# Mutating a minibinder against a bacterial antibiotic biosynthesis monooxygenase

A glutamate stands out from a helix of this bacterial antibiotic biosynthesis monooxygenase, and in the starting model an 88-residue minibinder set the tip of one of its own helices against it. Nearby on the target lay small and hydrophobic helical residues and a strand of alternating glutamates and arginines.

Target sequence: MAFALIARWVARDGEQEAVLAALGALAEPSRAEPGCLQWEAHRDLDDHRAFVLYERYRDREAYEAHLASAHFERYARGDALDRLERRERQMLEPLGL

Starting binder sequence: GLTPGQAARVAIGFIRRSRQILLAAPGLTLIEIDSIRLDAMEVYDELFPLMRPGDQRRARRAYRAFKRAAKRSWRRGVRRAERALAQR

All structures here were computed rather than measured, and every effect on binding reflects how a prediction model judged the interface.

That glutamate, the target's Glu64, hydrogen-bonded to the binder's Thr29 and to the backbone of Leu30 and Ile31, where the binder's second helix begins. Further along that helix, Asp34, Ser35, Leu38 and Met41 faced the arginines of the target's strand. From the binder's third helix, Trp74 rested against the target's Leu67, Phe72 and Arg77. Each mutant was built on and compared with the current lead, meaning the best design up to that point.

## Leu30Val

The binder's Leu30 lay against the target's Leu67 and Ala68 while its backbone bonded to Glu64. Shortening it to valine was predicted to weaken binding greatly, and the mutation was dropped.

Valine touched the target's Glu64 and Leu67 but missed Ala68, and the backbone hydrogen bonds from binder positions 30 and 31 to Glu64 disappeared. A new salt bridge from the binder's Arg88 to the target's Asp59 did not compensate. Valine branches at its beta carbon, next to the backbone, which may have seated the helix tip poorly.

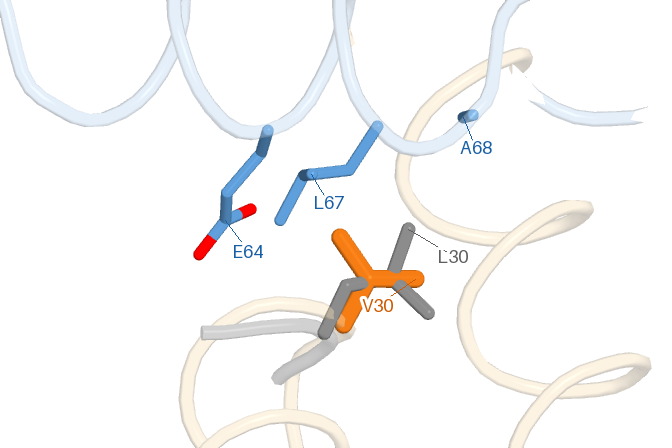
Leu30Val beside the target's Glu64, Leu67 and Ala68, with the old side chain in gray, the new one in orange and target residues in blue. Dashes in these pictures mark polar contacts in a single prediction; some don't hold up in repeat predictions, and the text doesn't count them.

## Leu30Ile

The same leucine, with its contacts to the target's Glu64, Leu67 and Ala68, was next changed to its isomer, isoleucine. This mutant came out far behind in the prediction, so leucine stayed.

Isoleucine kept those contacts, and the binder's Met41 even gained one with the target's Glu85, so the contacts do not explain the loss. Isoleucine and valine are both beta-branched, however, which suggests that shape mattered here beyond size or hydrophobicity.

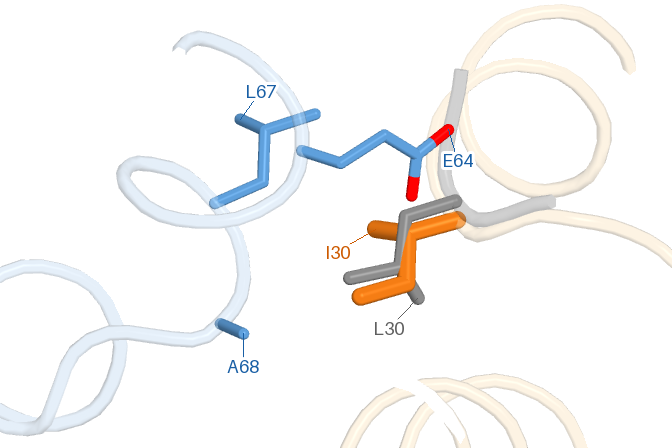
Leu30Ile with the target's Glu64, Leu67 and Ala68.

## Ile31Lys

The binder's Ile31, nestled among the target's Tyr63, Glu64 and Met91, was replaced with lysine. Predicted binding fell sharply, and the starting design remained the current lead.

The mutant could not be placed reliably on the target, so its contacts are unknown. A lysine might seem a natural partner for Glu64, but the tyrosine and methionine offer a largely nonpolar surface, and partly burying a charge there was probably costly.

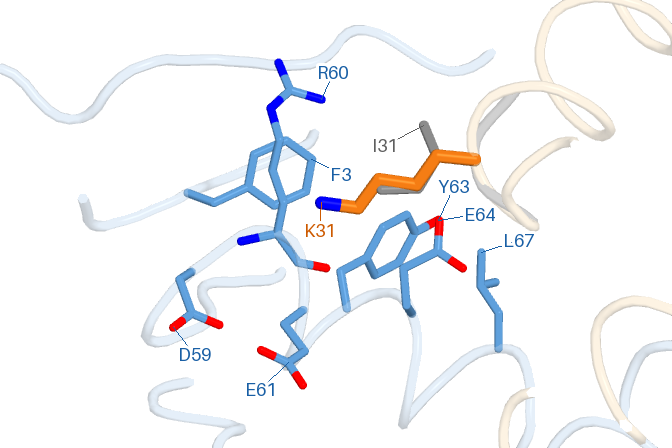
Ile31Lys laid onto the earlier design's pose, with target residues including Arg60, Tyr63, Glu64 and Leu67.

## Val78Ala

On the binder's third helix, Val78 leaned on the target's Ala68. Trimming it to alanine left predicted binding about the same, and valine was retained.

Alanine only grazed Ala68. Since so little followed from loosening this contact, it probably contributed little.

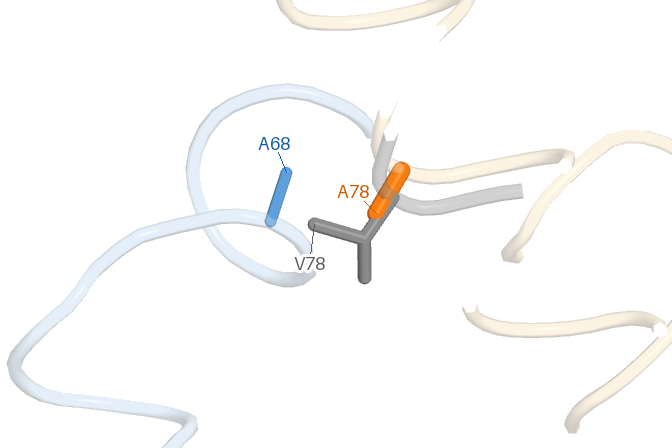
Val78Ala opposite the target's Ala68.

## Ala81Val

One turn along, the binder's Ala81 only just reached the target's Ala68. Enlarging it to valine was predicted to strengthen binding, and this mutant became the current lead.

Valine fitted against the target's Glu64, Ala65 and Ala68, and the binder's Leu30 now packed against Glu64 as well. Alanines leave room on a helix surface for a partner's side chain, and the added methyl groups likely filled some of that space.

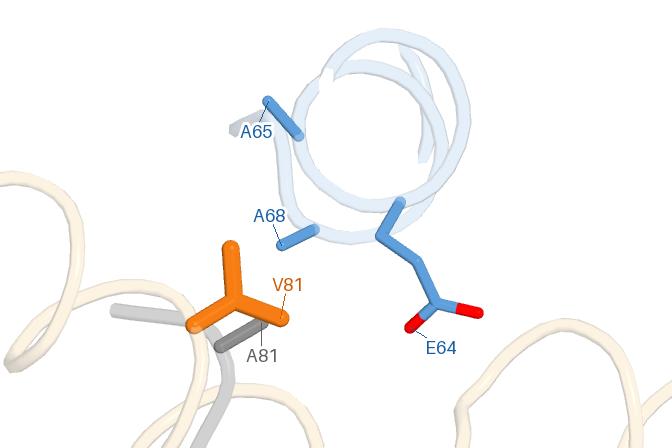
Ala81Val with the target's Glu64, Ala65 and Ala68.

## Glu42Asn

Glu42, on the binder's second helix, had no lasting contact with the target. With asparagine in its place, the mutant came out ahead in the prediction, and the mutation was carried forward alongside Ala81Val.

Asparagine lay against the target's Arg86 and hydrogen-bonded to the backbone of Arg87. Nearby, the binder's Arg37 moved away from the like-charged target Arg87 and formed a salt bridge with Asp82, while the binder's Leu38 traded the target's Arg89 for Glu88. An amide can both donate and accept hydrogen bonds, whereas a carboxylate only accepts, so asparagine plausibly suited the strand's exposed backbone better. The neighboring shifts may also have helped.

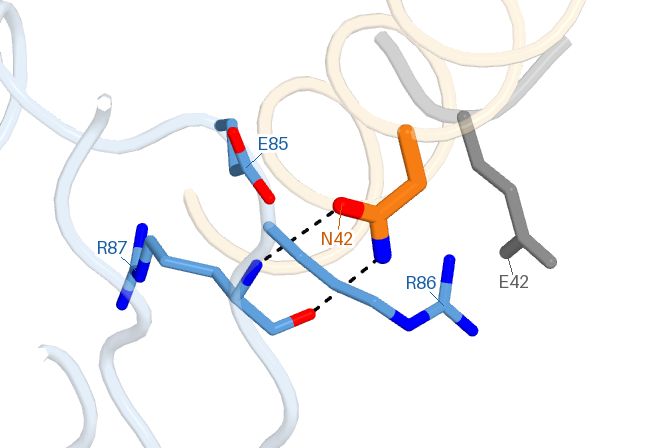
Glu42Asn beside the target's Glu85, Arg86 and Arg87.

## Arg88Gln

The binder's terminal Arg88 had paired with the target's Glu61 at the start, but in the current lead it sat near the positively charged target Arg58. Changing it to glutamine made no real difference to the prediction, and arginine stayed.

Glutamine avoided the like charge but found no stable partner. A chain end is often mobile, so the apparent repulsion may have cost little.

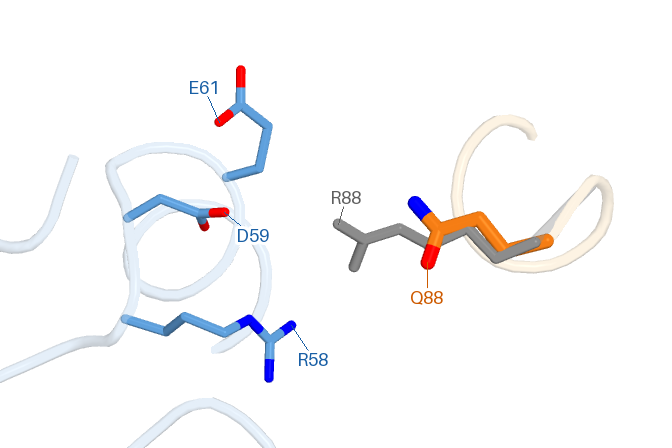
Arg88Gln near the target's Arg58, Asp59 and Glu61.

## Ile31Tyr

Tyrosine was tried in place of the binder's Ile31, which touched the target's Tyr63, Glu64 and Met91. The mutant finished roughly level with the current lead in the prediction and was not adopted.

The ring kept contact with the target's Tyr63 and Met91 and reached Arg89. It no longer packed against Glu64, although the backbone hydrogen bond survived. Taken with the lysine result, this suggests that the position accepted different shapes as long as they supplied an uncharged, largely nonpolar surface.

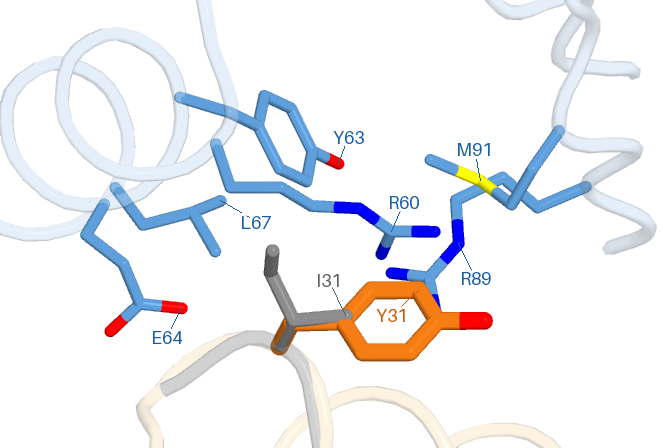
Ile31Tyr among target residues including Tyr63, Glu64, Arg89 and Met91.

## Ser35Glu

The binder's Ser35, hydrogen-bonded to the target's Arg89, was changed to glutamate. Binding was predicted to be essentially unchanged, so serine remained.

Glutamate formed a salt bridge with Arg89, and the binder's Asp34 regained packing against the same arginine. An exposed salt bridge need not outperform a hydrogen bond, since the charges must shed water and the longer side chain must lose freedom. Those costs may have cancelled the attraction.

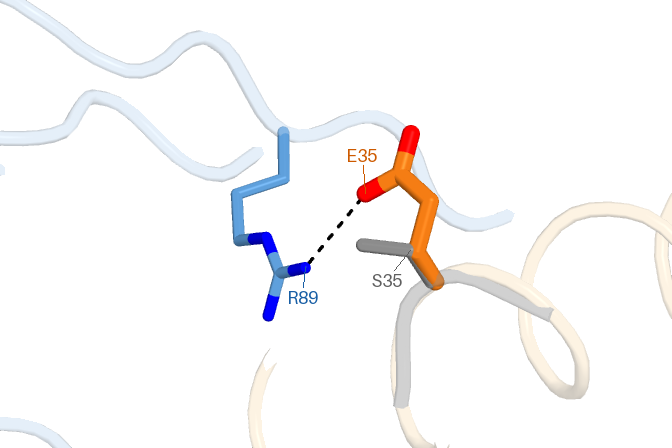
Ser35Glu with the target's Arg89.

## Leu85Ile

Near the end of the binder's third helix, Leu85 brushed the target's Ala65. Isoleucine here came out neither ahead nor behind in the prediction, and the current lead stood.

The new side chain met Ala65 just as lightly. The same swap had been very costly at binder position 30, so branching seems to matter more where a residue is closely fitted.

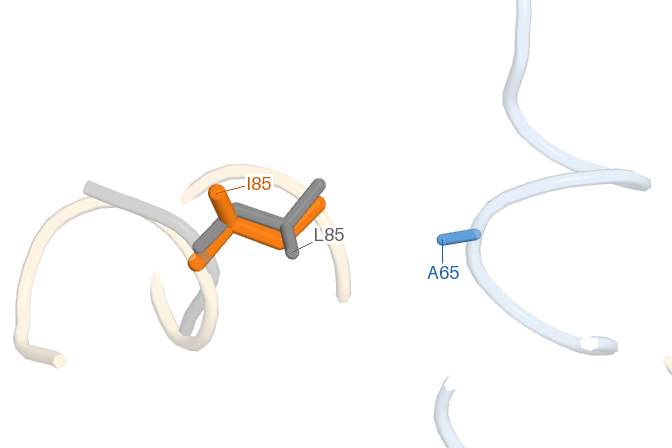
Leu85Ile next to the target's Ala65.

## Ala25Gly

Ala25 sat in the loop before the binder's second helix, without a persistent target contact. Replacing it with glycine had little effect on predicted binding, and the mutation was set aside.

Glycine did not engage the target either. Any flexibility it added to the loop apparently left the nearby helix tip undisturbed.

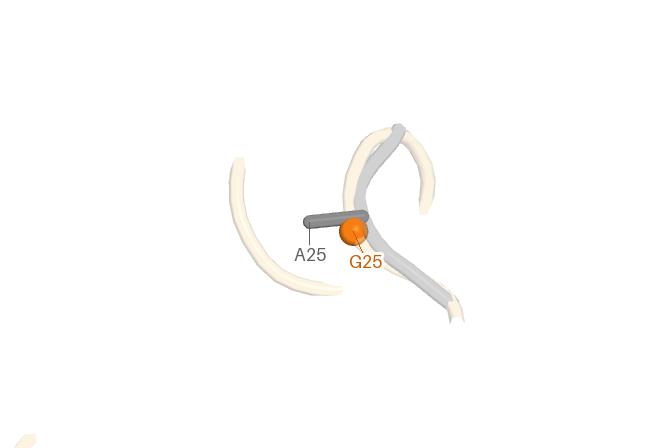
Ala25Gly, with no target residue close enough to be drawn.

## Ala40Val

Valine replaced the binder's Ala40, a residue of the second helix that made no regular contact with the target. The prediction barely moved, and alanine was kept.

Valine also stayed clear of the target. Unlike at binder position 81, the extra bulk presumably had no gap in the interface to fill.

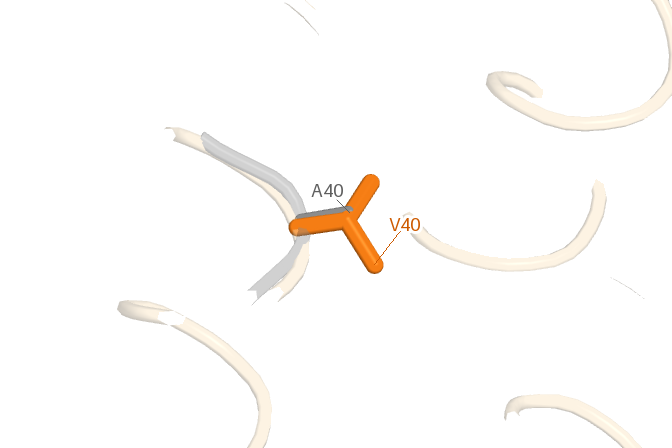
Ala40Val, with no target residue within drawing range.

## Gln87Arg

The binder's Gln87, at the end of its third helix, had no consistent partner on the target. An arginine mutant was predicted to bind about as well as the current lead and was not taken further.

The arginine found no partner either. Although the site carries several acidic residues, adding an unpaired positive charge here seemed to offer nothing.

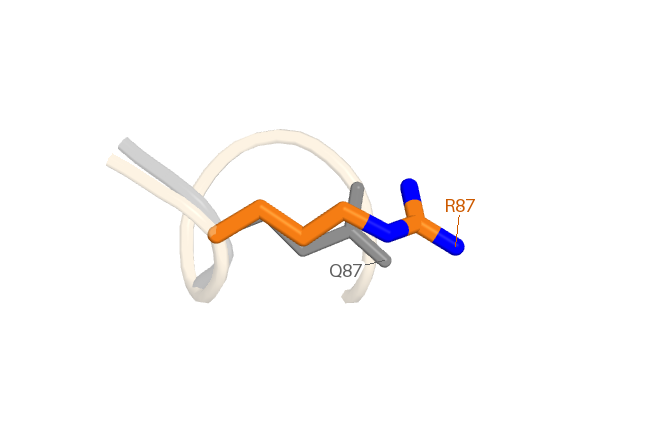
Gln87Arg on the binder, with no target residue near enough to show.

## Val78Ala alongside Val81 and Asn42

The binder's Val78, still resting on the target's Ala68, was again cut back to alanine, now in a lead carrying Ala81Val and Glu42Asn. The two designs were about even in the prediction, and valine stayed.

This time alanine had no sustained target contact at all. A neutral result in both backgrounds supports the view that this valine was a minor contributor.

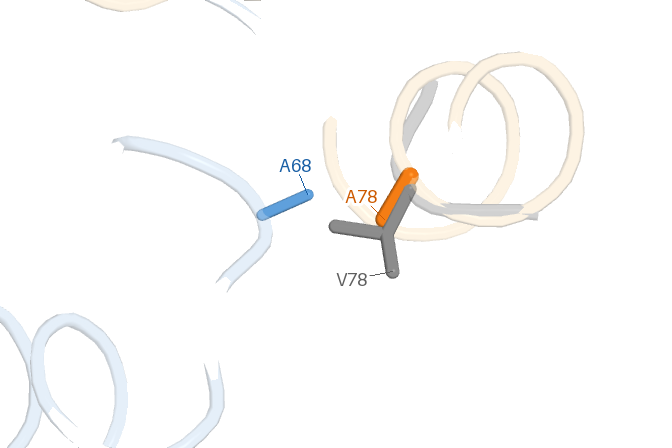
Val78Ala in the later background, with the target's Ala68.

## Asp45Asn

Asp45, on the binder's second helix, formed a salt bridge with the target's Arg12. Its neutral counterpart, asparagine, was predicted to strengthen binding, and the mutation joined the current lead.

The salt bridge was gone, and asparagine instead settled against the target's Glu85 and hydrogen-bonded to its backbone. Losing the negative charge probably made it easier to approach that glutamate. As at binder position 42, one turn away, an amide engaged the strand's main chain, and here that appeared to be worth more than an ion pair.

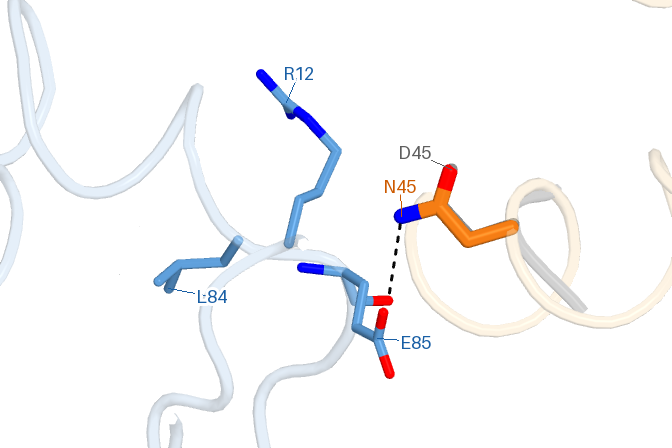
Asp45Asn with the target's Arg12, Leu84 and Glu85.

## Arg88Lys

In the current lead, the binder's Arg88 was once more paired with the target's Glu61. Substituting lysine left predicted binding much as it was, and arginine was retained.

Lysine made the same salt bridge. Since neutral glutamine had also been tolerated earlier, the identity of this terminal residue probably mattered little.

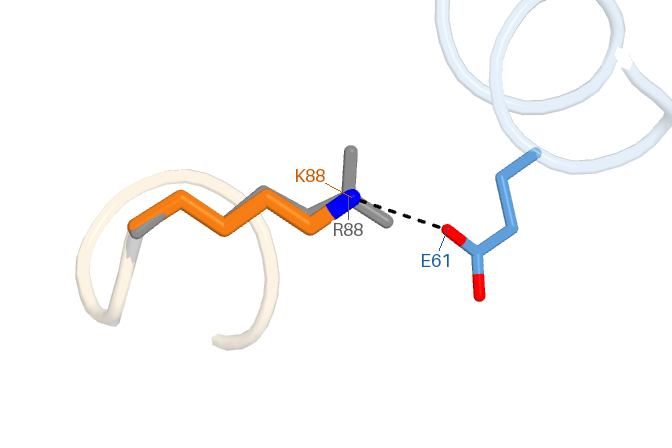
Arg88Lys beside the target's Glu61.

## The final design

The best design carried Ala81Val, Glu42Asn and Asp45Asn. It came out far ahead of the start in the prediction, and its interface was modelled with confidence.

Final binder sequence: GLTPGQAARVAIGFIRRSRQILLAAPGLTLIEIDSIRLDAMNVYNELFPLMRPGDQRRARRAYRAFKRAAKRSWRRGVRRVERALAQR

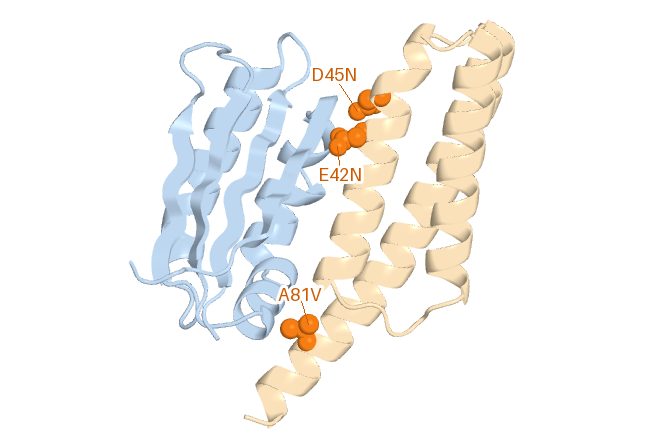
The final complex, with the target in pale blue, the binder in pale orange and side chains that differ from the start as orange spheres.

## What this target wants from a binder

At the target's helix, the predictions favor a binder helix tip that offers its backbone to Glu64. They prefer leucine at binder position 30 and a large, uncharged residue such as isoleucine or tyrosine at 31, against the target's Tyr63 and Met91. At binder position 81, valine is preferred to alanine for covering the surface around the target's Glu64 and Ala68.

Along the target's strand, they favor asparagines at binder positions 42 and 45, bonding to the backbone of the target's Arg87 and Glu85. The binder's Asp34, paired with the target's Arg87 and Arg89, and its Trp74, against the target's Leu67, Phe72 and Arg77, also remained in the interface, though neither was tested by mutation.

The predictions argue against beta-branched residues at binder position 30, lysine at 31, and the original acidic residues at 42 and 45. They showed little response to an added salt bridge at 35 or to changes at the margins, favoring instead close nonpolar fit on the target's helix and neutral amides along its strand.